# Side-chain swaps in a nanobody designed against a LysR family regulator

The target was a LysR family transcriptional regulator from Marinilabiliales: MTEVELHIHVNKDGKLLVTPERIHLLRLIEETGSLLTASKQVGVSYNKAWKMIDAMNSISSSPVVSKQRGGSGGGGAVVTDFGRLILDEYAVMEKVVSQFTQKFNAEINM

The starting nanobody, numbered sequentially rather than by an antibody scheme, was: QVQLQESGGGLVQAGGSLRLSCAASGNTFSINAMGWYRQAPGKEREFVAAISLRGIIAYADSVKGRFTISRDNAKNTVYLQMNSLKPEDTAVYYCASDGDKYWGQGTQVTVSS

A model of the two together, with the target as the first chain:
Amino acid sequence: MTEVELHIHVNKDGKLLVTPERIHLLRLIEETGSLLTASKQVGVSYNKAWKMIDAMNSISSSPVVSKQRGGSGGGGAVVTDFGRLILDEYAVMEKVVSQFTQKFNAEINM
Amino acid sequence: QVQLQESGGGLVQAGGSLRLSCAASGNTFSINAMGWYRQAPGKEREFVAAISLRGIIAYADSVKGRFTISRDNAKNTVYLQMNSLKPEDTAVYYCASDGDKYWGQGTQVTVSS
């Protein structure tokens, strides 16, 4: 069966803020409590995962992820309340997009 | 850690109205979108409506203009107002939250012709 797949990217002030990969990383940080585990499941290096977080934080109006440190328990990352708002809104956008693609899937035969 | 309880289902004549409620409890009220799904006998569960914390809303095409989703954050409750009901709306309606991670037990809606 041929299926249409749409991907949502969100820009703020002309800069790329949210992508499916970045959303996937945020969801996994929230689920696992571990940036290292989340980076492995997304399929990126730990350093790249931090660069993705830094990029989002620099572009967004409030931090999306905050760093947890203590010098000993390992560097942690916590999705902020604002990060959760972004996740909420992206999830609703995904529902809208899915309804649109369902219309096209019935018509497309490739 | 999030628990969802649906209520408000029942039997109603075609053309009638029904209002479903979903009360959330636990340590946190939904930080993610909350929504409604339904499952008719012999069919897959399908999306009905979703609402984000800040009020961004999505509807399935089959219910647009007839159903209205809303939320009351003070009561940790999401609602589904269902107007102009049709027999094909007959299903068990489920509340979902936190990226569809948590689900209620469902409430039966039966629309007779």
């Amino acid at each position: 069966m041929t299926e249409v797949e749409l991907h949502i990217h969100v820009n703020k002030d002309g800069k790329l803020l949210v992508t499916p990969e970045r959303i996937h990383l945020l969801r996994l940080i929230e689920e696992t409590g571990s940036l290292l585990t989340a980076s492995k499941q997304v399929g990126v290096s730990y350093n790249k995962a931090w660069k993705m977080i830094d990029a989002m934080n620099s572009i967004s109006s409030s931090p999306v992820v905050s760093k947890q440190r203590g010098g000993s328990g390992g560097g942690g990352a916590v999705v902020t309340d604002f990060g959760r708002l972004i996740l909420d809104e992206y999830a609703v956008m995904e529902k809208v997009v899915s309804q649109f693609t369902q219309k096209f899937n019935a018509e497309i035969n490739m | 850690q999030v628990q969802l309880q649906e209520s408000g289902g029942g039997l109603v004549q075609a053309g009638g109205s029904l209002r479903l409620s979903c009360a959330a409890s636990g340590n946190t009220f939904s930080i993610n979108a909350m929504g409604w799904y339904r499952q008719a006998p012999g069919k897959e569960r399908e999306f009905v409506a979703a609402i984000s914390l800040r009020g961004i809303i999505a509807y399935a095409d089959s219910v647009k203009g007839r159903f209205t989703i809303s939320r009351d954050n003070a009561k940790n409750t999401v609602y589904l107002q269902m107007n102009s009901l049709k027999p094909e709306d007959t299903a068990v309606y489920y509340c979902a939250s936190d990226g569809d991670k948590y689900w209620g037990q469902g409430t039966q809606v039966t629309v007779s012709s």

All structures and effects on binding reported here were computed, not measured.

## Trial 1: S52L

The predicted affinity of the S52L variant came out far behind that of the parent sequence. In CDR2, serine had packed against target D88 and E89, whereas the variant could not be placed reliably. Leucine was probably too bulky and nonpolar for this acidic site.

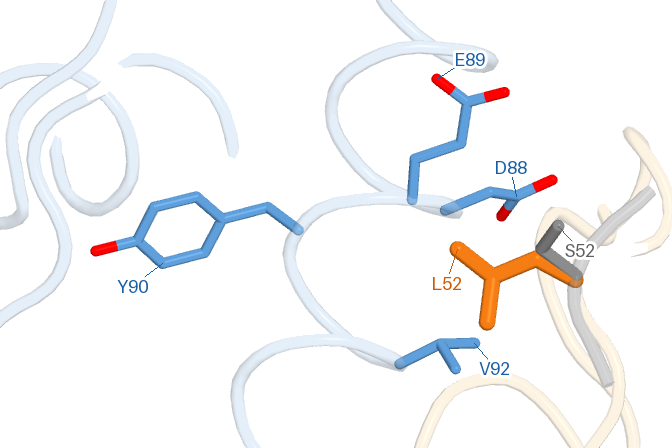
S52L overlaid on the earlier pose near target D88, E89 and V92, with the old side chain gray, the new one orange and target residues blue. The close-ups each come from a single predicted structure, whose polar contacts are dashed; the discussion ignores those that don't recur across predictions.

## Trial 2: I56H

In the I56H variant, the modelled interaction was greatly weakened. This CDR2 isoleucine had rested on target E89 and V92, and no dependable pose emerged with histidine. A flat, polar ring may have been a poor partner for the valine.

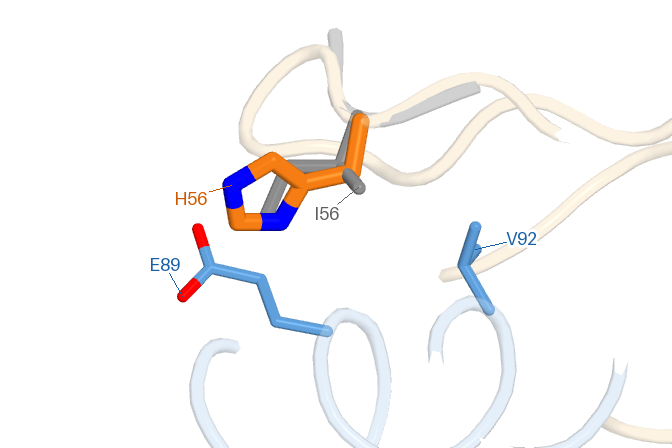
I56H overlaid on the earlier pose beside target E89 and V92.

## Trial 3: L53R

The L53R variant was predicted to bind better and became the parent sequence. Arginine preserved this CDR2 position's packing on target L85 and added a backbone hydrogen bond to target D88, while binder A58 gained contact with target V96. A long, positively charged side chain plausibly suited a leucine surrounded by acidic residues.

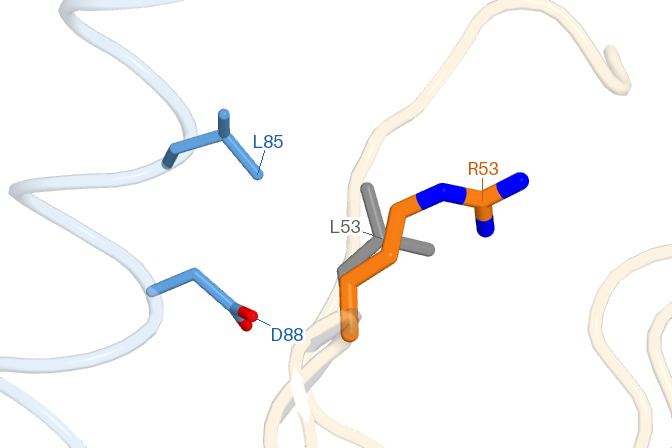
L53R with target L85 and D88.

## Trial 4: S30R, R53K and R54Y

Together, S30R, R53K and R54Y were predicted to be highly detrimental, and yielded no credible pose. Binder S30, in CDR1, had made no stable contact, but both CDR2 arginines had packed on target L85. Tyrosine could not reproduce the salt bridge from binder R54 to target E89, although its individual cost was not isolated.

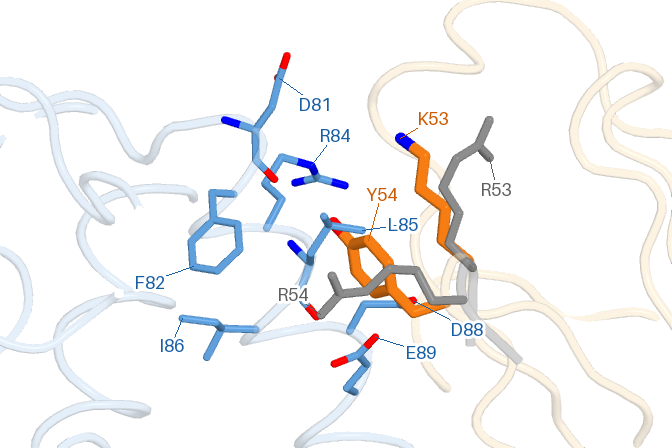
R53K and R54Y overlaid on the earlier pose near target L85, D88 and E89.

## Trial 5: I31D, S52N and I57Y

The variant combining I31D, S52N and I57Y looked like a large step backward in predicted binding, and its placement was uncertain. Binder I31 (CDR1) and I57 (CDR2) had only grazed the target, whereas S52 had fitted against target D88, E89 and V92. Crowding at position 52 was one possible cause among several.

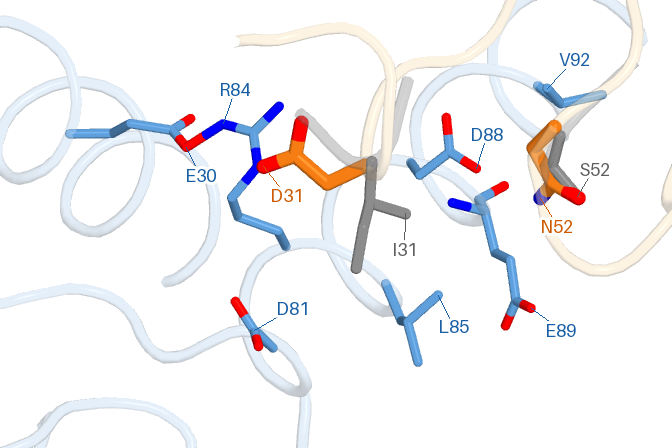
I31D and S52N overlaid on the earlier pose near target R84, D88 and E89.

## Trial 6: I31H, A50T and S52G

With I31H, A50T and S52G, the nanobody was expected to bind far less tightly, and again lacked a reliable pose. Glycine removed the serine side chain, while threonine enlarged a CDR2 residue that had just reached target V92. Neither these nor the histidine could be blamed individually.

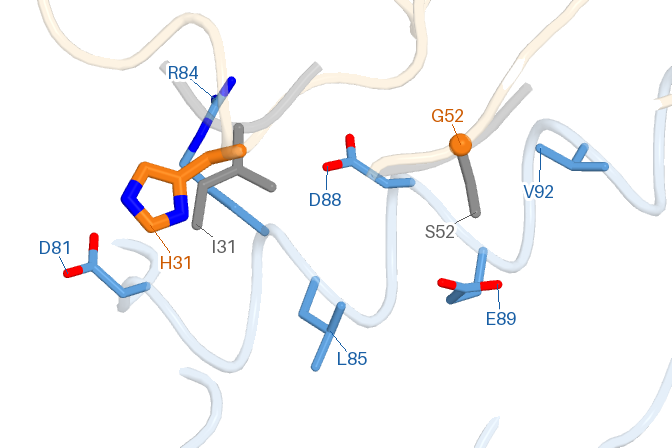
I31H and S52G near target R84, D88 and E89.

## Trial 7: I31L

The computed affinity of I31L came out about even with the parent sequence, which was retained. Isoleucine had brushed target D81, R84 and D88, and leucine made no persistent contact, suggesting that this marginal packing contributed little.

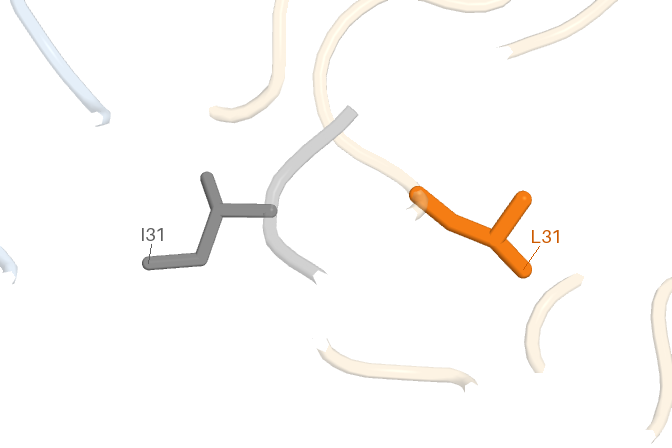
I31L with the old binder overlaid on the new pose and no target residue close enough to draw.

## Trial 8: D98W

In the D98W variant, predicted binding was severely weakened. This CDR3 aspartate had no regular target contact, and the variant had no trustworthy pose, so contacts did not explain the loss. The large indole may have disturbed the loop.

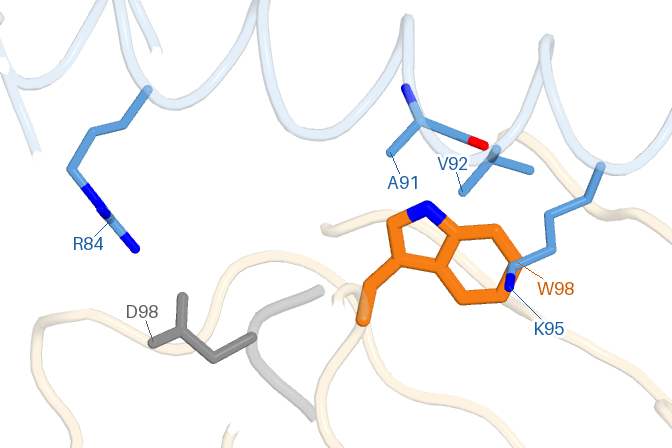
D98W overlaid on the earlier pose near target R84, A91, V92 and K95.

## Trial 9: I31K

The I31K variant was predicted to bind worse and was dropped. Lysine packed against target R84, which isoleucine had only skimmed, and binder A58 lost contact with target V96. Bringing two positive charges together may have outweighed the added packing.

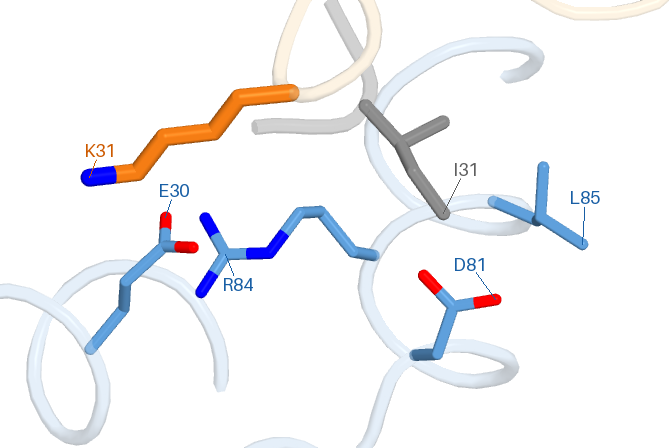
I31K with target E30, D81, R84 and L85.

## Trial 10: G99N

G99N was predicted to benefit binding and was carried forward. Glycine had made no lasting contact, whereas asparagine packed on target A91, although binder A58 lost its contact with target V96. A modest side chain apparently extended the reach of CDR3.

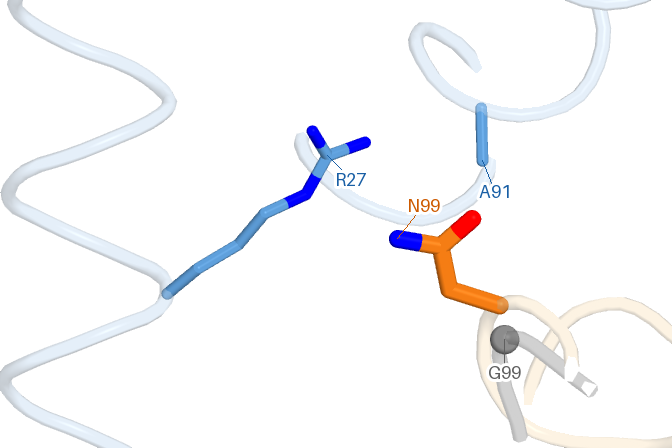
G99N with target R27 and A91.

## Trial 11: F29S, A33E and I56L

The combination of F29S, A33E and I56L looked like an improvement in modelled binding and became the parent sequence. In CDR1, position 29 lost a faint contact with target R84. Glutamate 33 kept the backbone hydrogen bond to target D88 and, despite approaching that like charge, added packing on target V92 and K95. Leucine 56 preserved the isoleucine's contacts.

Elsewhere, binder N32 gained a hydrogen bond to the backbone of target R84, binder A50 and R53 packed on target K95 and D88 respectively, and binder S52 withdrew from target E89. No single swap could be credited.

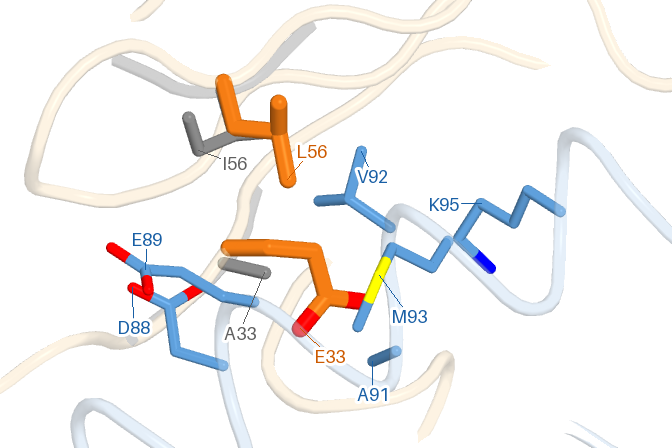
A33E and I56L with target D88, E89, V92 and K95.

## Trial 12: E33F

Taken alone, E33F was expected to bind less tightly than the parent sequence. Phenylalanine kept glutamate's packing and backbone bond and also reached target A91. Although binder Y59 and D61 gained backbone hydrogen bonds to target Q99, binder F47, A50 and R53 lost packing on target Q99, K95 and D88 respectively. The ring may have displaced its neighbours.

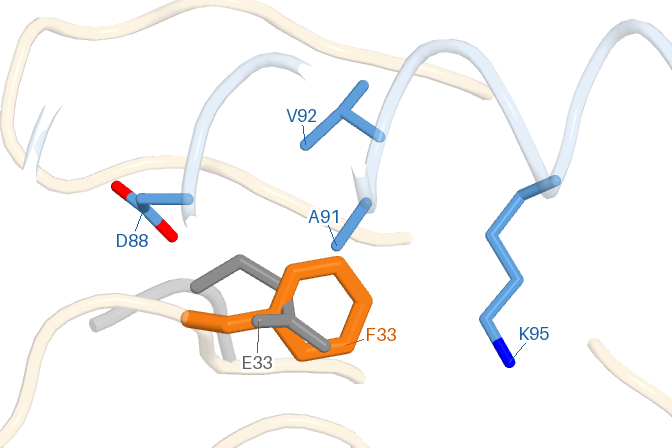
E33F with target D88, A91, V92 and K95.

## Trial 13: R53N

The predicted affinity of R53N fell far behind. In the current parent sequence, arginine packed on target L85 and D88 and formed a salt bridge with target D81, despite lying near target R84. Asparagine engaged only D88, and the hydrogen bonds from binder N32 and Y37 to target R84 and K95 disappeared. Both length and charge probably mattered.

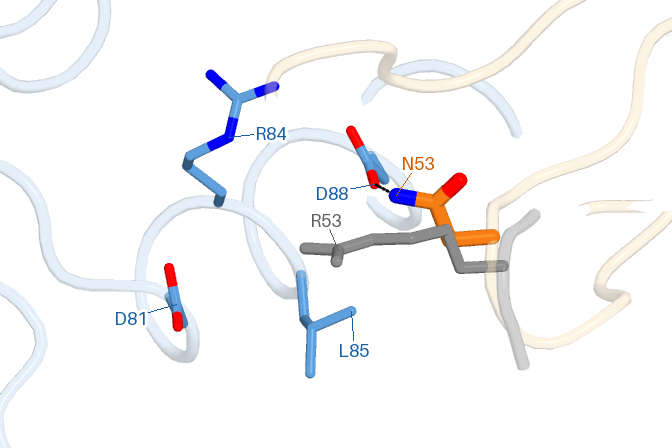
R53N with target D81, R84, L85 and D88.

## Trial 14: L56Y

In the L56Y variant, the computed interaction was weakened. Tyrosine retained target V92 but exchanged target E89 for M93, and framework residue Y37 lost its hydrogen bond to target K95. As with histidine, a ring seemed to fit less well than a branched aliphatic chain.

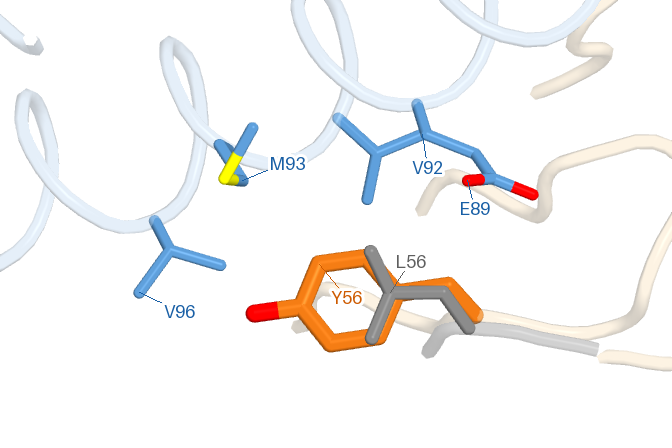
L56Y with target E89, V92, M93 and V96.

## Trial 15: E33D, L56F and A58T

The variant carrying E33D, L56F and A58T was predicted to bind much worse and was discarded. The shorter aspartate lost the backbone bond to target D88 and only grazed target V92 and K95, while phenylalanine shifted toward target M93 as tyrosine had. Either may have outweighed the firmer packing of threonine, in CDR2, on target V92 and V96.

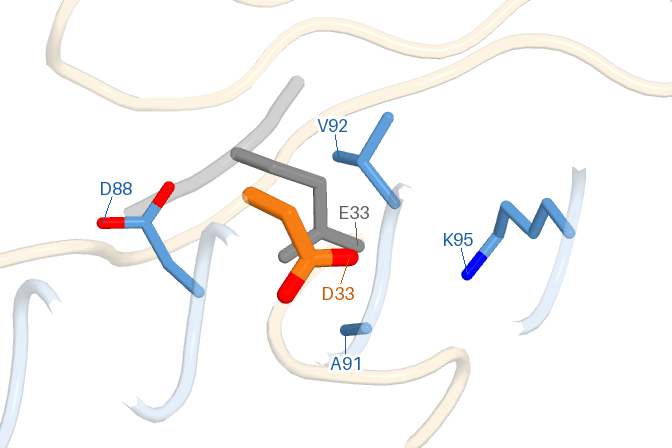
E33D with target D88, A91, V92 and K95.

## Trial 16: R53A

R53A was predicted to be detrimental, though less so than R53N. Alanine kept only the backbone bond to target D88, and the hydrogen bonds from binder N32 and Y37 were again lost. The backbone alone apparently could not replace arginine's salt bridge and packing.

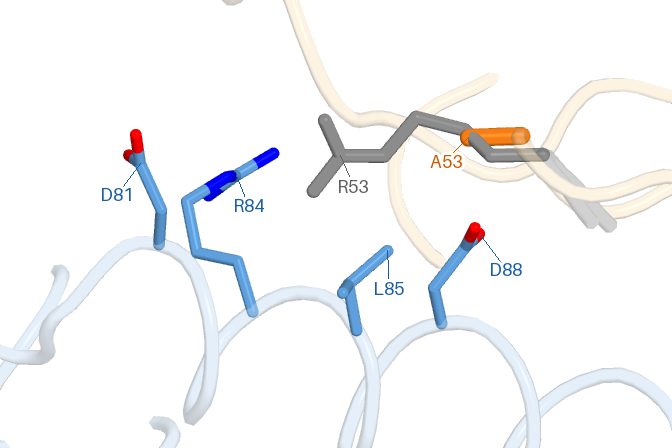
R53A with target D81, R84, L85 and D88.

## Trial 17: N32V

The N32V variant looked like a step backward in predicted binding. Valine still packed on target R84 and D88 but could not hydrogen-bond to the R84 backbone, and binder E33 and R53 lost packing on target V92 and D88 respectively. A branched, nonpolar side chain may have unsettled this part of CDR1.

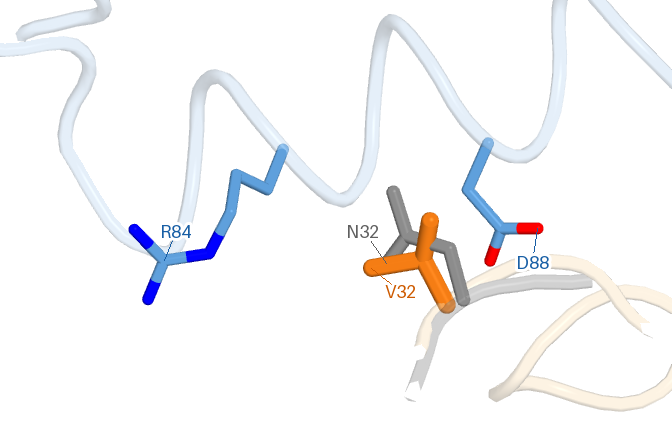
N32V with target R84 and D88.

## Trial 18: I31E, L56N and N99K

With I31E, L56N and N99K, the nanobody was expected to bind far less tightly. Glutamate made no sustained contact, and asparagine traded packing on target E89 and V92 for a hydrogen bond to E89. Lysine formed a salt bridge with target E94 but lay against positively charged target R27. Binder S30 and N32 lost their bonds to target R84, as did binder R53 to target D81, so the new polar contacts seemed poor compensation.

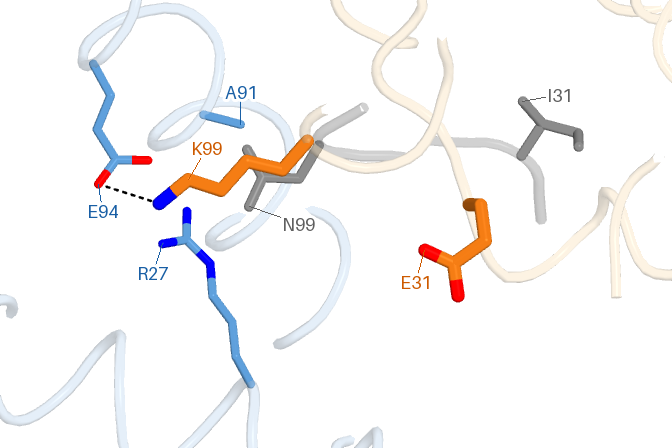
I31E and N99K with target R27, A91 and E94.

## Trial 19: I31L, N32G and I57T

The predicted affinity with I31L, N32G and I57T came out about even, and the parent sequence was retained. Positions 31 and 57 remained peripheral, while glycine gave up asparagine's hydrogen bond and packing. New packing of binder S30 on target R84 and binder S52 on target E89 may have compensated, suggesting that the bond was dispensable here.

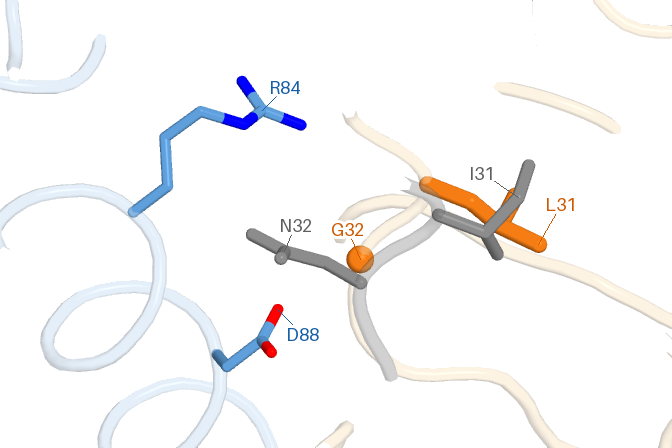
I31L and N32G with target R84 and D88.

## The final design and the target's preferences

The best design, from trial 11, carried F29S, A33E, L53R, I56L and G99N. It was predicted to bind far better than the starting nanobody, with moderate confidence in the interface: QVQLQESGGGLVQAGGSLRLSCAASGNTSSINEMGWYRQAPGKEREFVAAISRRGLIAYADSVKGRFTISRDNAKNTVYLQMNSLKPEDTAVYYCASDNDKYWGQGTQVTVSS

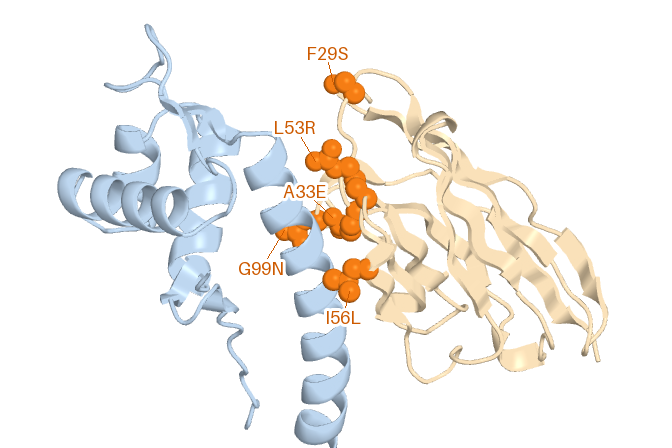
The final complex, with the target pale blue, the binder pale orange and the side chains changed from the start as orange spheres.

The predictions favored a binder lying along the target's helical face from D81 to Q99, with CDR2 central. They preferred arginine at binder position 53, reaching target D81 and L85, a small serine at 52 against target D88, and leucine or isoleucine at 56 on target V92. In CDR1, glutamate at 33 outperformed phenylalanine and asparagine at 32 outperformed valine, while in CDR3 asparagine at 99 outperformed glycine. Binder R54 paired with target E89, and binder Y37, F47 and D100 converged on target K95, although none was varied alone.

The predictions disfavored short side chains at binder position 53, added bulk at 52, rings at 56, lysine at 31 and tryptophan at 98. New contacts often failed to help when established ones were lost with them.